The target is an acyl carrier protein from an unclassified Paenibacillus, a member of the family that carries growing acyl chains between enzymes. The site of interest is a mostly helical surface, where a hydrophobic patch is bordered by charged side chains and a short loop.

The target sequence is: MMTLPSSKAMTADLKHLIAEVIEKPELEYVLDMEQAIEEYGIDSMKIIRLIVLIESRFNIAFADEELVLDNFSTLQSIADKVLAKCGVHS

The binder is a nanobody, with the starting sequence: EVQLQESGGGLVQAGGSLRLSCAASGSTISTYIMGWYRQAPGKQREVVAVIIPTGRAFYVDSVKGRFTISRDNAKNTVYLQMNSLKPEDTAVYYCNVEDEEDYSRSEWGKGTLVTVSS

This is the structural model for those sequences.
């Protein structure tokens, strides 16, 4: 069934992508959405990889103006940006 | 293995401009993620700008709109155009290359000093 993901499903997908990017799939279910992502060893290059994977997984595109690395500092802030891009079309 | 040589640093007045260059040798950079980082005295090295193989650029907020990262694959070189410079931009600027698929394959240049006078 083709429906837009719920906020919960989106969060689960994001945790999966993050675990892939940090190459520690065992952490997928223990990630804290409110913790700074740098505390999981996610550097600027991993943030960039994550943004690209998010665009592909959710079929969205961030504008060049939105590509400010400081704005992707927590998993929740990332989830909020994804929801904003997806929510207009549901 | 990739070797990186930065150039273009120097002393410049606030409001001025500089262009940093990072020449790579030992391998082509067309498939690598390239970046500029900086380290001010007594501070940790921080990211400034990153460009990925597709040509998309990512910046920190403090430089967005003032700095531009670009690459010239034919010259195997990455640039950082720095406009509207502020004294807070004073730092040693480092070029970095990373393999898109293998983070352990990262190389750094020796750095080039940028001093912005008030």
């Amino acid at each position: 069934m083709m429906t837009l993901p719920s906020s919960k499903a989106m969060t689960a997908d994001l945790k999966h992508l993050i675990a892939e990017v940090i190459e520690k799939p065992e952490l997928e279910y223990v990630l804290d959405m409110e913790q700074a992502i740098e505390e999981y060893g996610i550097d600027s290059m991993k943030i960039i990889r994550l943004i690209v994977l998010i665009e592909s997984r959710f079929n969205i595109a961030f504008a060049d103006e939105e590509l400010v690395l400081d704005n992707f500092s927590t998993l929740q802030s990332i989830a909020d940006k994804v929801l904003a891009k997806c929510g207009v079309h549901s | 293995e990739v070797q990186l040589q930065e150039s273009g640093g120097g002393l410049v007045q606030a409001g001025g401009s500089l262009r940093l260059s990072c020449a790579a040798s030992g391998s082509t950079i067309s498939t690598y993620i390239m970046g500029w980082y900086r380290q001010a005295p007594g501070k940790q090295r921080e990211v400034v700008a990153v460009i990925i193989p597709t040509g998309r650029a990512f910046y920190v907020d403090s430089v967005k709109g003032r700095f531009t990262i670009s690459r010239d694959n034919a010259k195997n070189t990455v640039y950082l155009q720095m406009n509207s410079l502020k004294p807070e931009d004073t730092a040693v600027y480092y070029c970095n290359v990373e393999d898109e698929e293998d983070y352990s394959r990262s190389e750094w240049g020796k750095g080039t000093l940028v001093t912005v006078s008030s």

Residues are numbered sequentially along each chain, without an antibody numbering scheme. All structures here are models, and every effect on binding is an estimate that awaits an experimental test.

At the start, binder I33 in CDR1, V47 in the framework, and V50 and F58 in CDR2 cover the target's patch of M45, I48, I51, L67 and L69. CDR3 lies by target R49, and framework D61 and K64 meet the stretch from target D64 to D70. Each variant is built on the current lead and compared with it, beginning with the starting design.

Is binding impaired by V50W? Yes, it is predicted to be impaired. The binder's V50 nestles against target M45 and I48, and with tryptophan there the model finds no reliable docking arrangement. Both residues are hydrophobic, so the likely difficulty is size: an indole ring needs much more room than a valine.

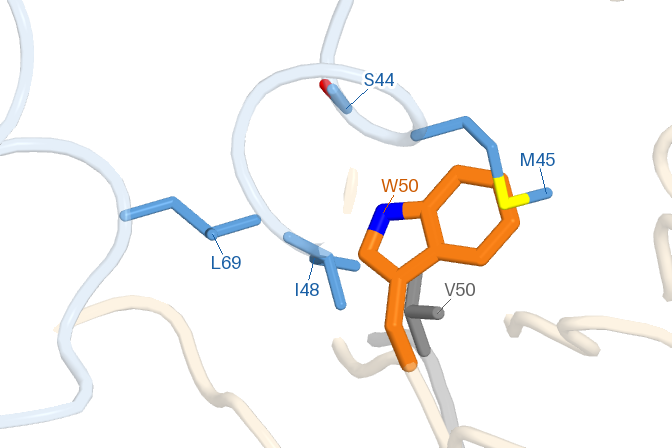
V50W is shown with target S44, M45, I48 and L69, with the old side chain gray, the new one orange and target residues blue. Only one of the repeated predictions is pictured each time, with dashes for its possible hydrogen bonds; the description keeps to bonds found in a majority of the models.

Following R56K+D99S, how does the binder compare with the current lead? It is predicted to bind worse. Binder R56 in CDR2 forms a salt bridge with target E55, while D99 in CDR3 hydrogen bonds to target R49 through its backbone. The variant has no dependable placement. Lysine keeps the charge but has fewer hydrogen bond donors, and serine removes a negative charge near R49, so either could be responsible.

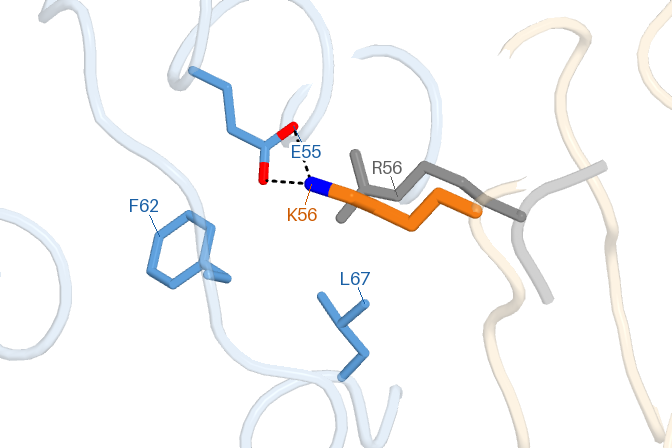
R56K is shown with target E55, F62 and L67.

What's the binding outcome of E101D? No meaningful shift is predicted. Binder E101 in CDR3 only grazes target R49, and the shorter aspartate makes no consistent contact. With the charge preserved and little contact to lose, the position seems indifferent to this swap. We keep E101.

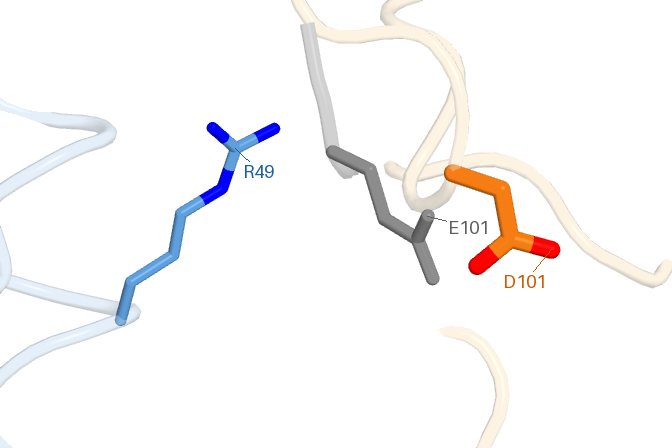
E101D is shown with target R49.

A quick check on Y103R: gain, loss, or wash? A predicted gain. The tyrosine in CDR3 lies against target R49 and hydrogen bonds to it. Arginine still leans on R49, adds contact with target K46, and forms a salt bridge with target D43. That new pairing plausibly outweighs the cost of bringing a positive charge close to K46 and R49. This variant becomes the current lead.

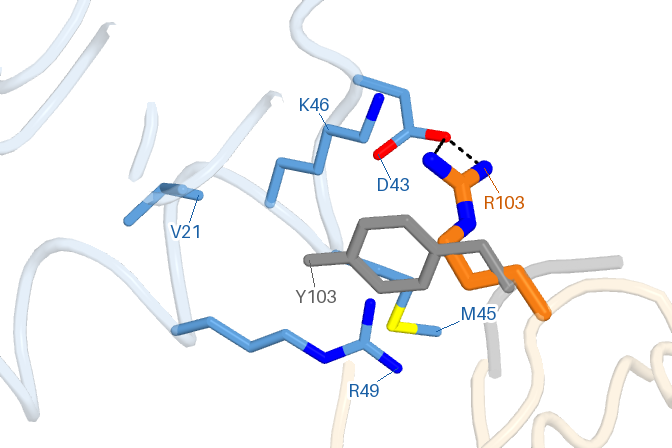
Y103R is shown with target V21, D43, M45, K46 and R49.

Would E98G leave the binder holding the target any differently? Yes, more weakly, according to the prediction. In the current lead, E98 in CDR3 makes a salt bridge with target R49. Glycine removes that side chain and may loosen the loop too, and the modeled complex becomes uncertain.

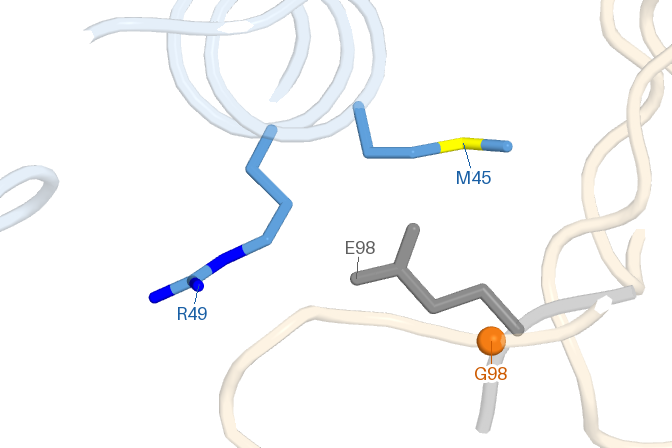
E98G is shown with target M45 and R49.

Does the E98M variant retain less affinity than the current lead? Yes, it is expected to retain less, and its position on the target is unresolved. Methionine has roughly the reach of glutamate but cannot pair with the charge of target R49. Filling the space is apparently not enough.

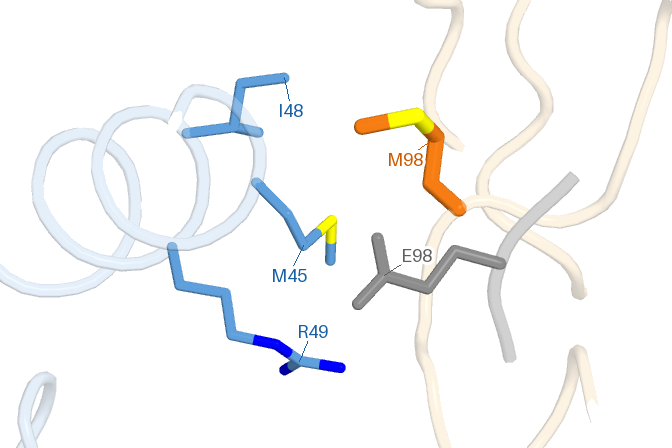
E98M is shown with target M45, I48 and R49.

Is binding impaired by F58I? Yes, and severely in the prediction. The binder's F58 sits amid target I48, I51, L67 and L69, and with isoleucine no convincing complex emerges. A smaller, branched side chain probably cannot span this patch as a broad, flat ring does, even though it is just as nonpolar.

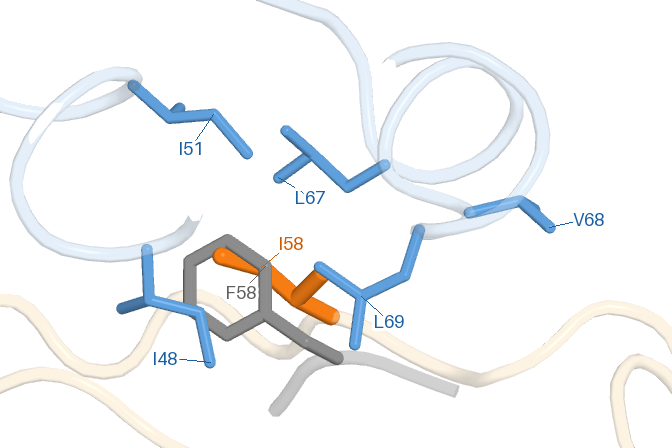
F58I is shown with target I48, I51, L67, V68 and L69.

Following V50P+F58N, where does the binder stand against the current lead? Its predicted binding is far worse. Together, V50 and F58 cover the target's hydrophobic patch from M45 to L69, and the variant cannot be placed there with confidence. Proline may distort the binder's strand, while asparagine offers a polar amide to nonpolar partners. We cannot divide the loss between them.

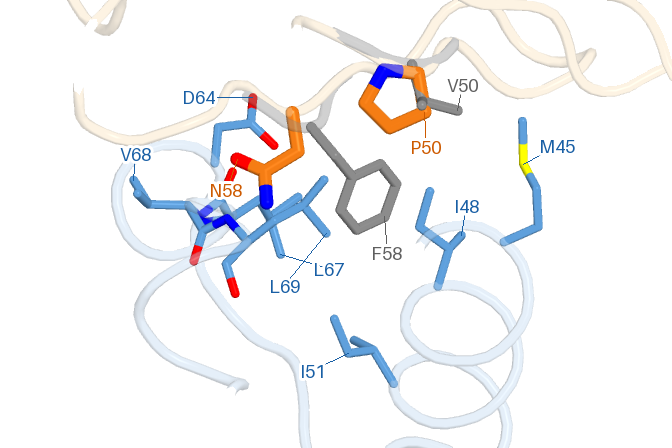
V50P+F58N is laid onto the earlier design's pose, with target M45, I48, I51, D64, L67, V68 and L69.

What's the binding outcome of E98I? A large predicted reduction, with no trustworthy binding arrangement. Like glycine and methionine, isoleucine cannot form the salt bridge to target R49, which suggests that the negative charge matters. Branching next to the backbone might add strain and account for the steeper drop.

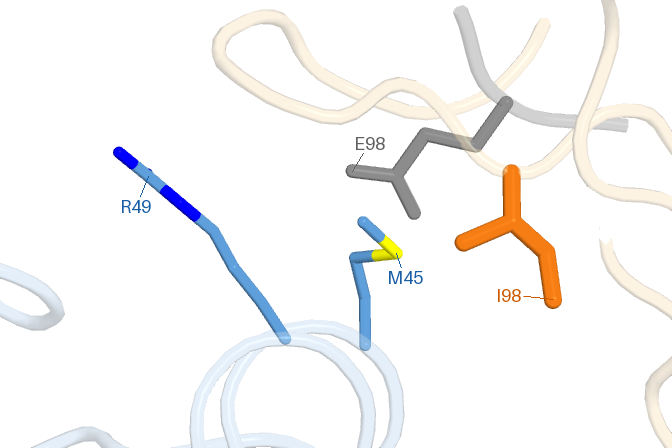
E98I is shown with target M45 and R49.

How about A57D: gain, loss, or wash? A heavy loss in predicted binding. Binder A57 in CDR2 only brushes target L67, yet the aspartate variant finds no settled place on the target. So slight a contact does not explain the result. One possibility is a disturbance of the neighboring R56 and F58.

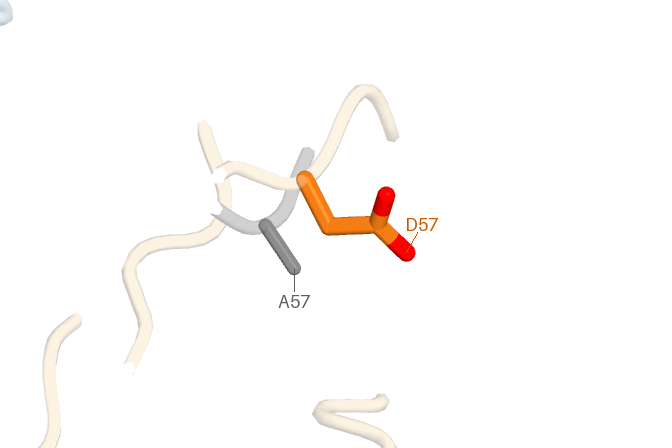
A57D is shown with no target residue near enough to draw.

Would A57L make the binder bind any differently? Yes, it is modeled to bind more weakly, though the drop is smaller than with aspartate. Again the docking is uncertain, and the faint contact of alanine with target L67 tells us little. Since leucine is uncharged, charge alone cannot explain this position's sensitivity.

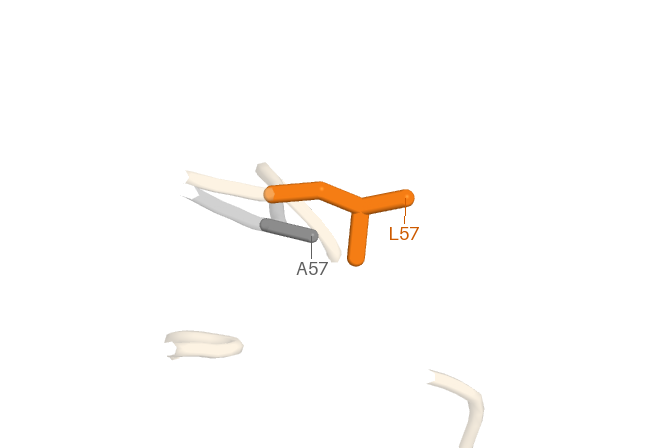
A57L is shown with no target residue within drawing range.

Does the D99E+R103N variant retain less affinity than the current lead? No, it is predicted to retain about the same. The backbone hydrogen bond from binder D99 to target R49 fades to a glancing contact. Asparagine at 103 has no steady partner, giving up the salt bridge with target D43 but also the repulsion from K46 and R49. These changes may offset one another, and that salt bridge seems dispensable here. The lead stays as it is.

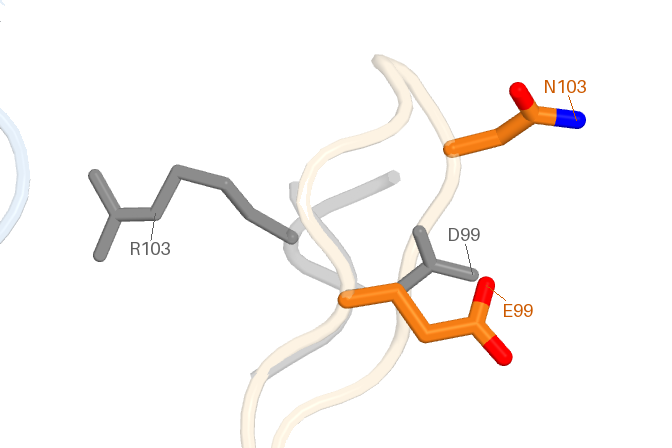
D99E+R103N is shown with the old binder laid onto the new pose and no target residue near enough to draw.

Is binding impaired by R56K+A57S? Yes, the prediction has it impaired, with no well-defined complex. In the current lead, R56 pairs with target E55 and hydrogen bonds to the backbone of target F62, while A57 skims L67. Lysine may struggle to serve both of arginine's partners. But R56K has not been tried alone, and position 57 is sensitive in its own right, so the cause remains open.

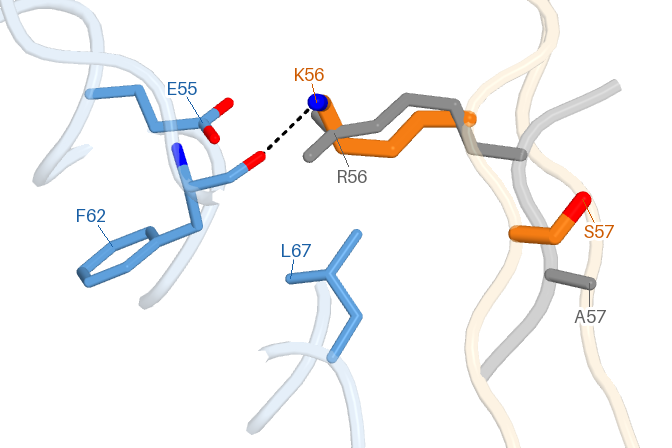
R56K+A57S is shown with target E55, F62 and L67.

Following F58R, how does the binder compare? It is expected to bind far worse, and it has no credible docked position. Arginine is large, but it would bring a charge into the space between target I48, I51, L67 and L69. Taken with F58I, this suggests that the position needs both the shape and the nonpolar character of the ring.

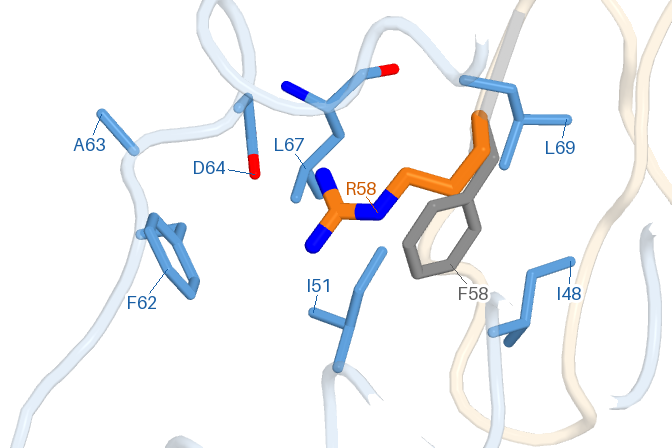
F58R is laid onto the earlier design's pose, with target I48, I51, F62, A63, D64, L67 and L69.

What's the binding outcome of Y59F+E100Q? A predicted reduction. Position 59 in CDR2 keeps its backbone hydrogen bonds to the backbone of target L67 and L69, which do not involve the tyrosine hydroxyl. In CDR3, the light touch of E100 on target R49 disappears with glutamine, and elsewhere binder V50 loses contact with target M45. Less charge near R49 or a subtle shift in packing could matter, but neither mutation is isolated.

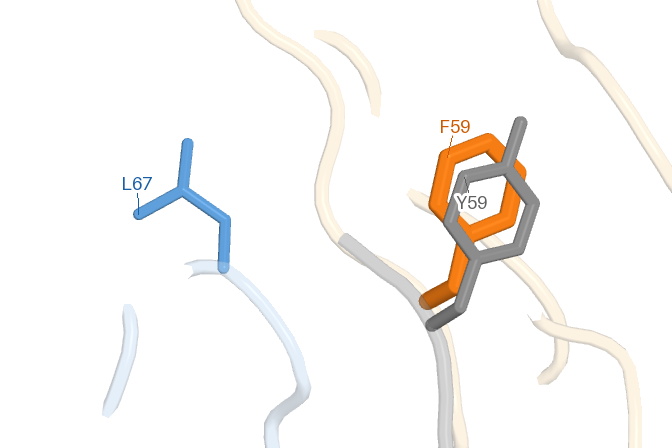
Y59F is shown with target L67.

And Y59R: gain, loss, or wash? A large predicted gain. The backbone pairing with target L67 and L69 persists, and the arginine side chain adds hydrogen bonds to the backbone of target D64 and L67. Binder K64 meanwhile moves its hydrogen bond from the backbone of target D64 to that of E65. A long, positively charged donor seems well suited to the exposed carbonyls along this acidic stretch. This variant becomes the current lead, carrying Y59R+Y103R.

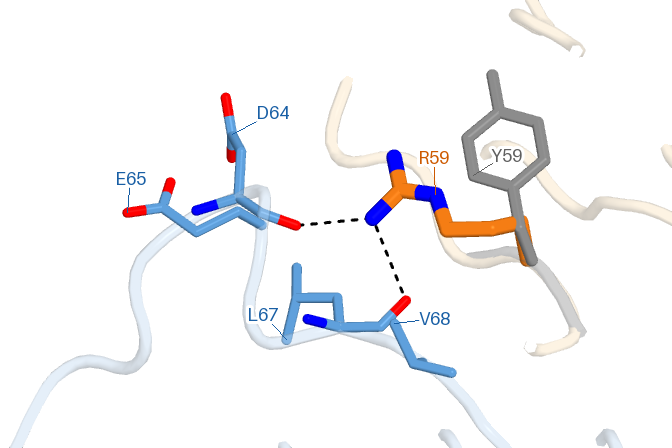
Y59R is shown with target D64, E65, L67 and V68.

Would I33M+R103P leave the binder holding the target any differently? Yes, it is predicted to hold more strongly. Binder I33 touches only target M45, whereas the longer methionine also reaches I48 and R49. In the lead's model, R103 now pairs with target E23 but still sits near the like charge of R49; proline simply rests against R49.

Elsewhere, binder E98 gains contact with target M45, and the backbones of D99 and E100 gain hydrogen bonds to R49. Wider packing and a stiffer CDR3 with less repulsion could both contribute, though we cannot credit either mutation alone. Both are carried forward.

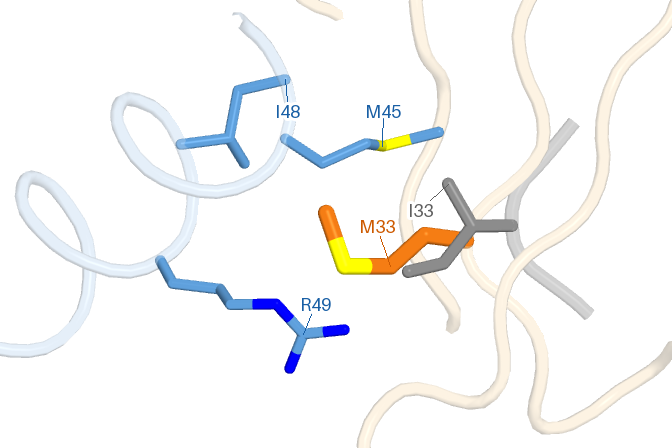
I33M is shown with target M45, I48 and R49.

That variant is the best overall. It differs from the start by I33M+Y59R+Y103P, has a confidently modeled interface, and is predicted to bind far better.

Its sequence is: EVQLQESGGGLVQAGGSLRLSCAASGSTISTYMMGWYRQAPGKQREVVAVIIPTGRAFRVDSVKGRFTISRDNAKNTVYLQMNSLKPEDTAVYYCNVEDEEDPSRSEWGKGTLVTVSS

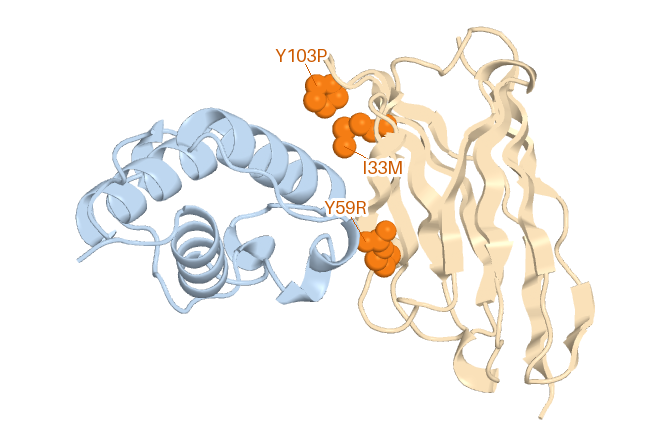
The final complex is shown with the target pale blue, the binder pale orange, and side chains that differ from the start as orange spheres.

So what does this target want from a binder? The predictions favor close nonpolar coverage of target M45, I48, I51, L67 and L69, with phenylalanine at binder 58 and a compact valine at 50, supported by V47 and M33. Along the acidic edge, they favor arginine at 59, bonding to the target backbone through both its side chain and its main chain. R56 pairs with target E55 beside an alanine at 57, and framework D61 and K64 extend the polar contacts. Around target R49, they favor glutamate at 98 and backbone hydrogen bonds from 99 and 100. Position 103 is more flexible in its demands, with proline favored in combination with M33.

The same predictions argue against great bulk at binder 50, giving up the ring at 58, enlarging the alanine at 57, or removing the negative charge at 98.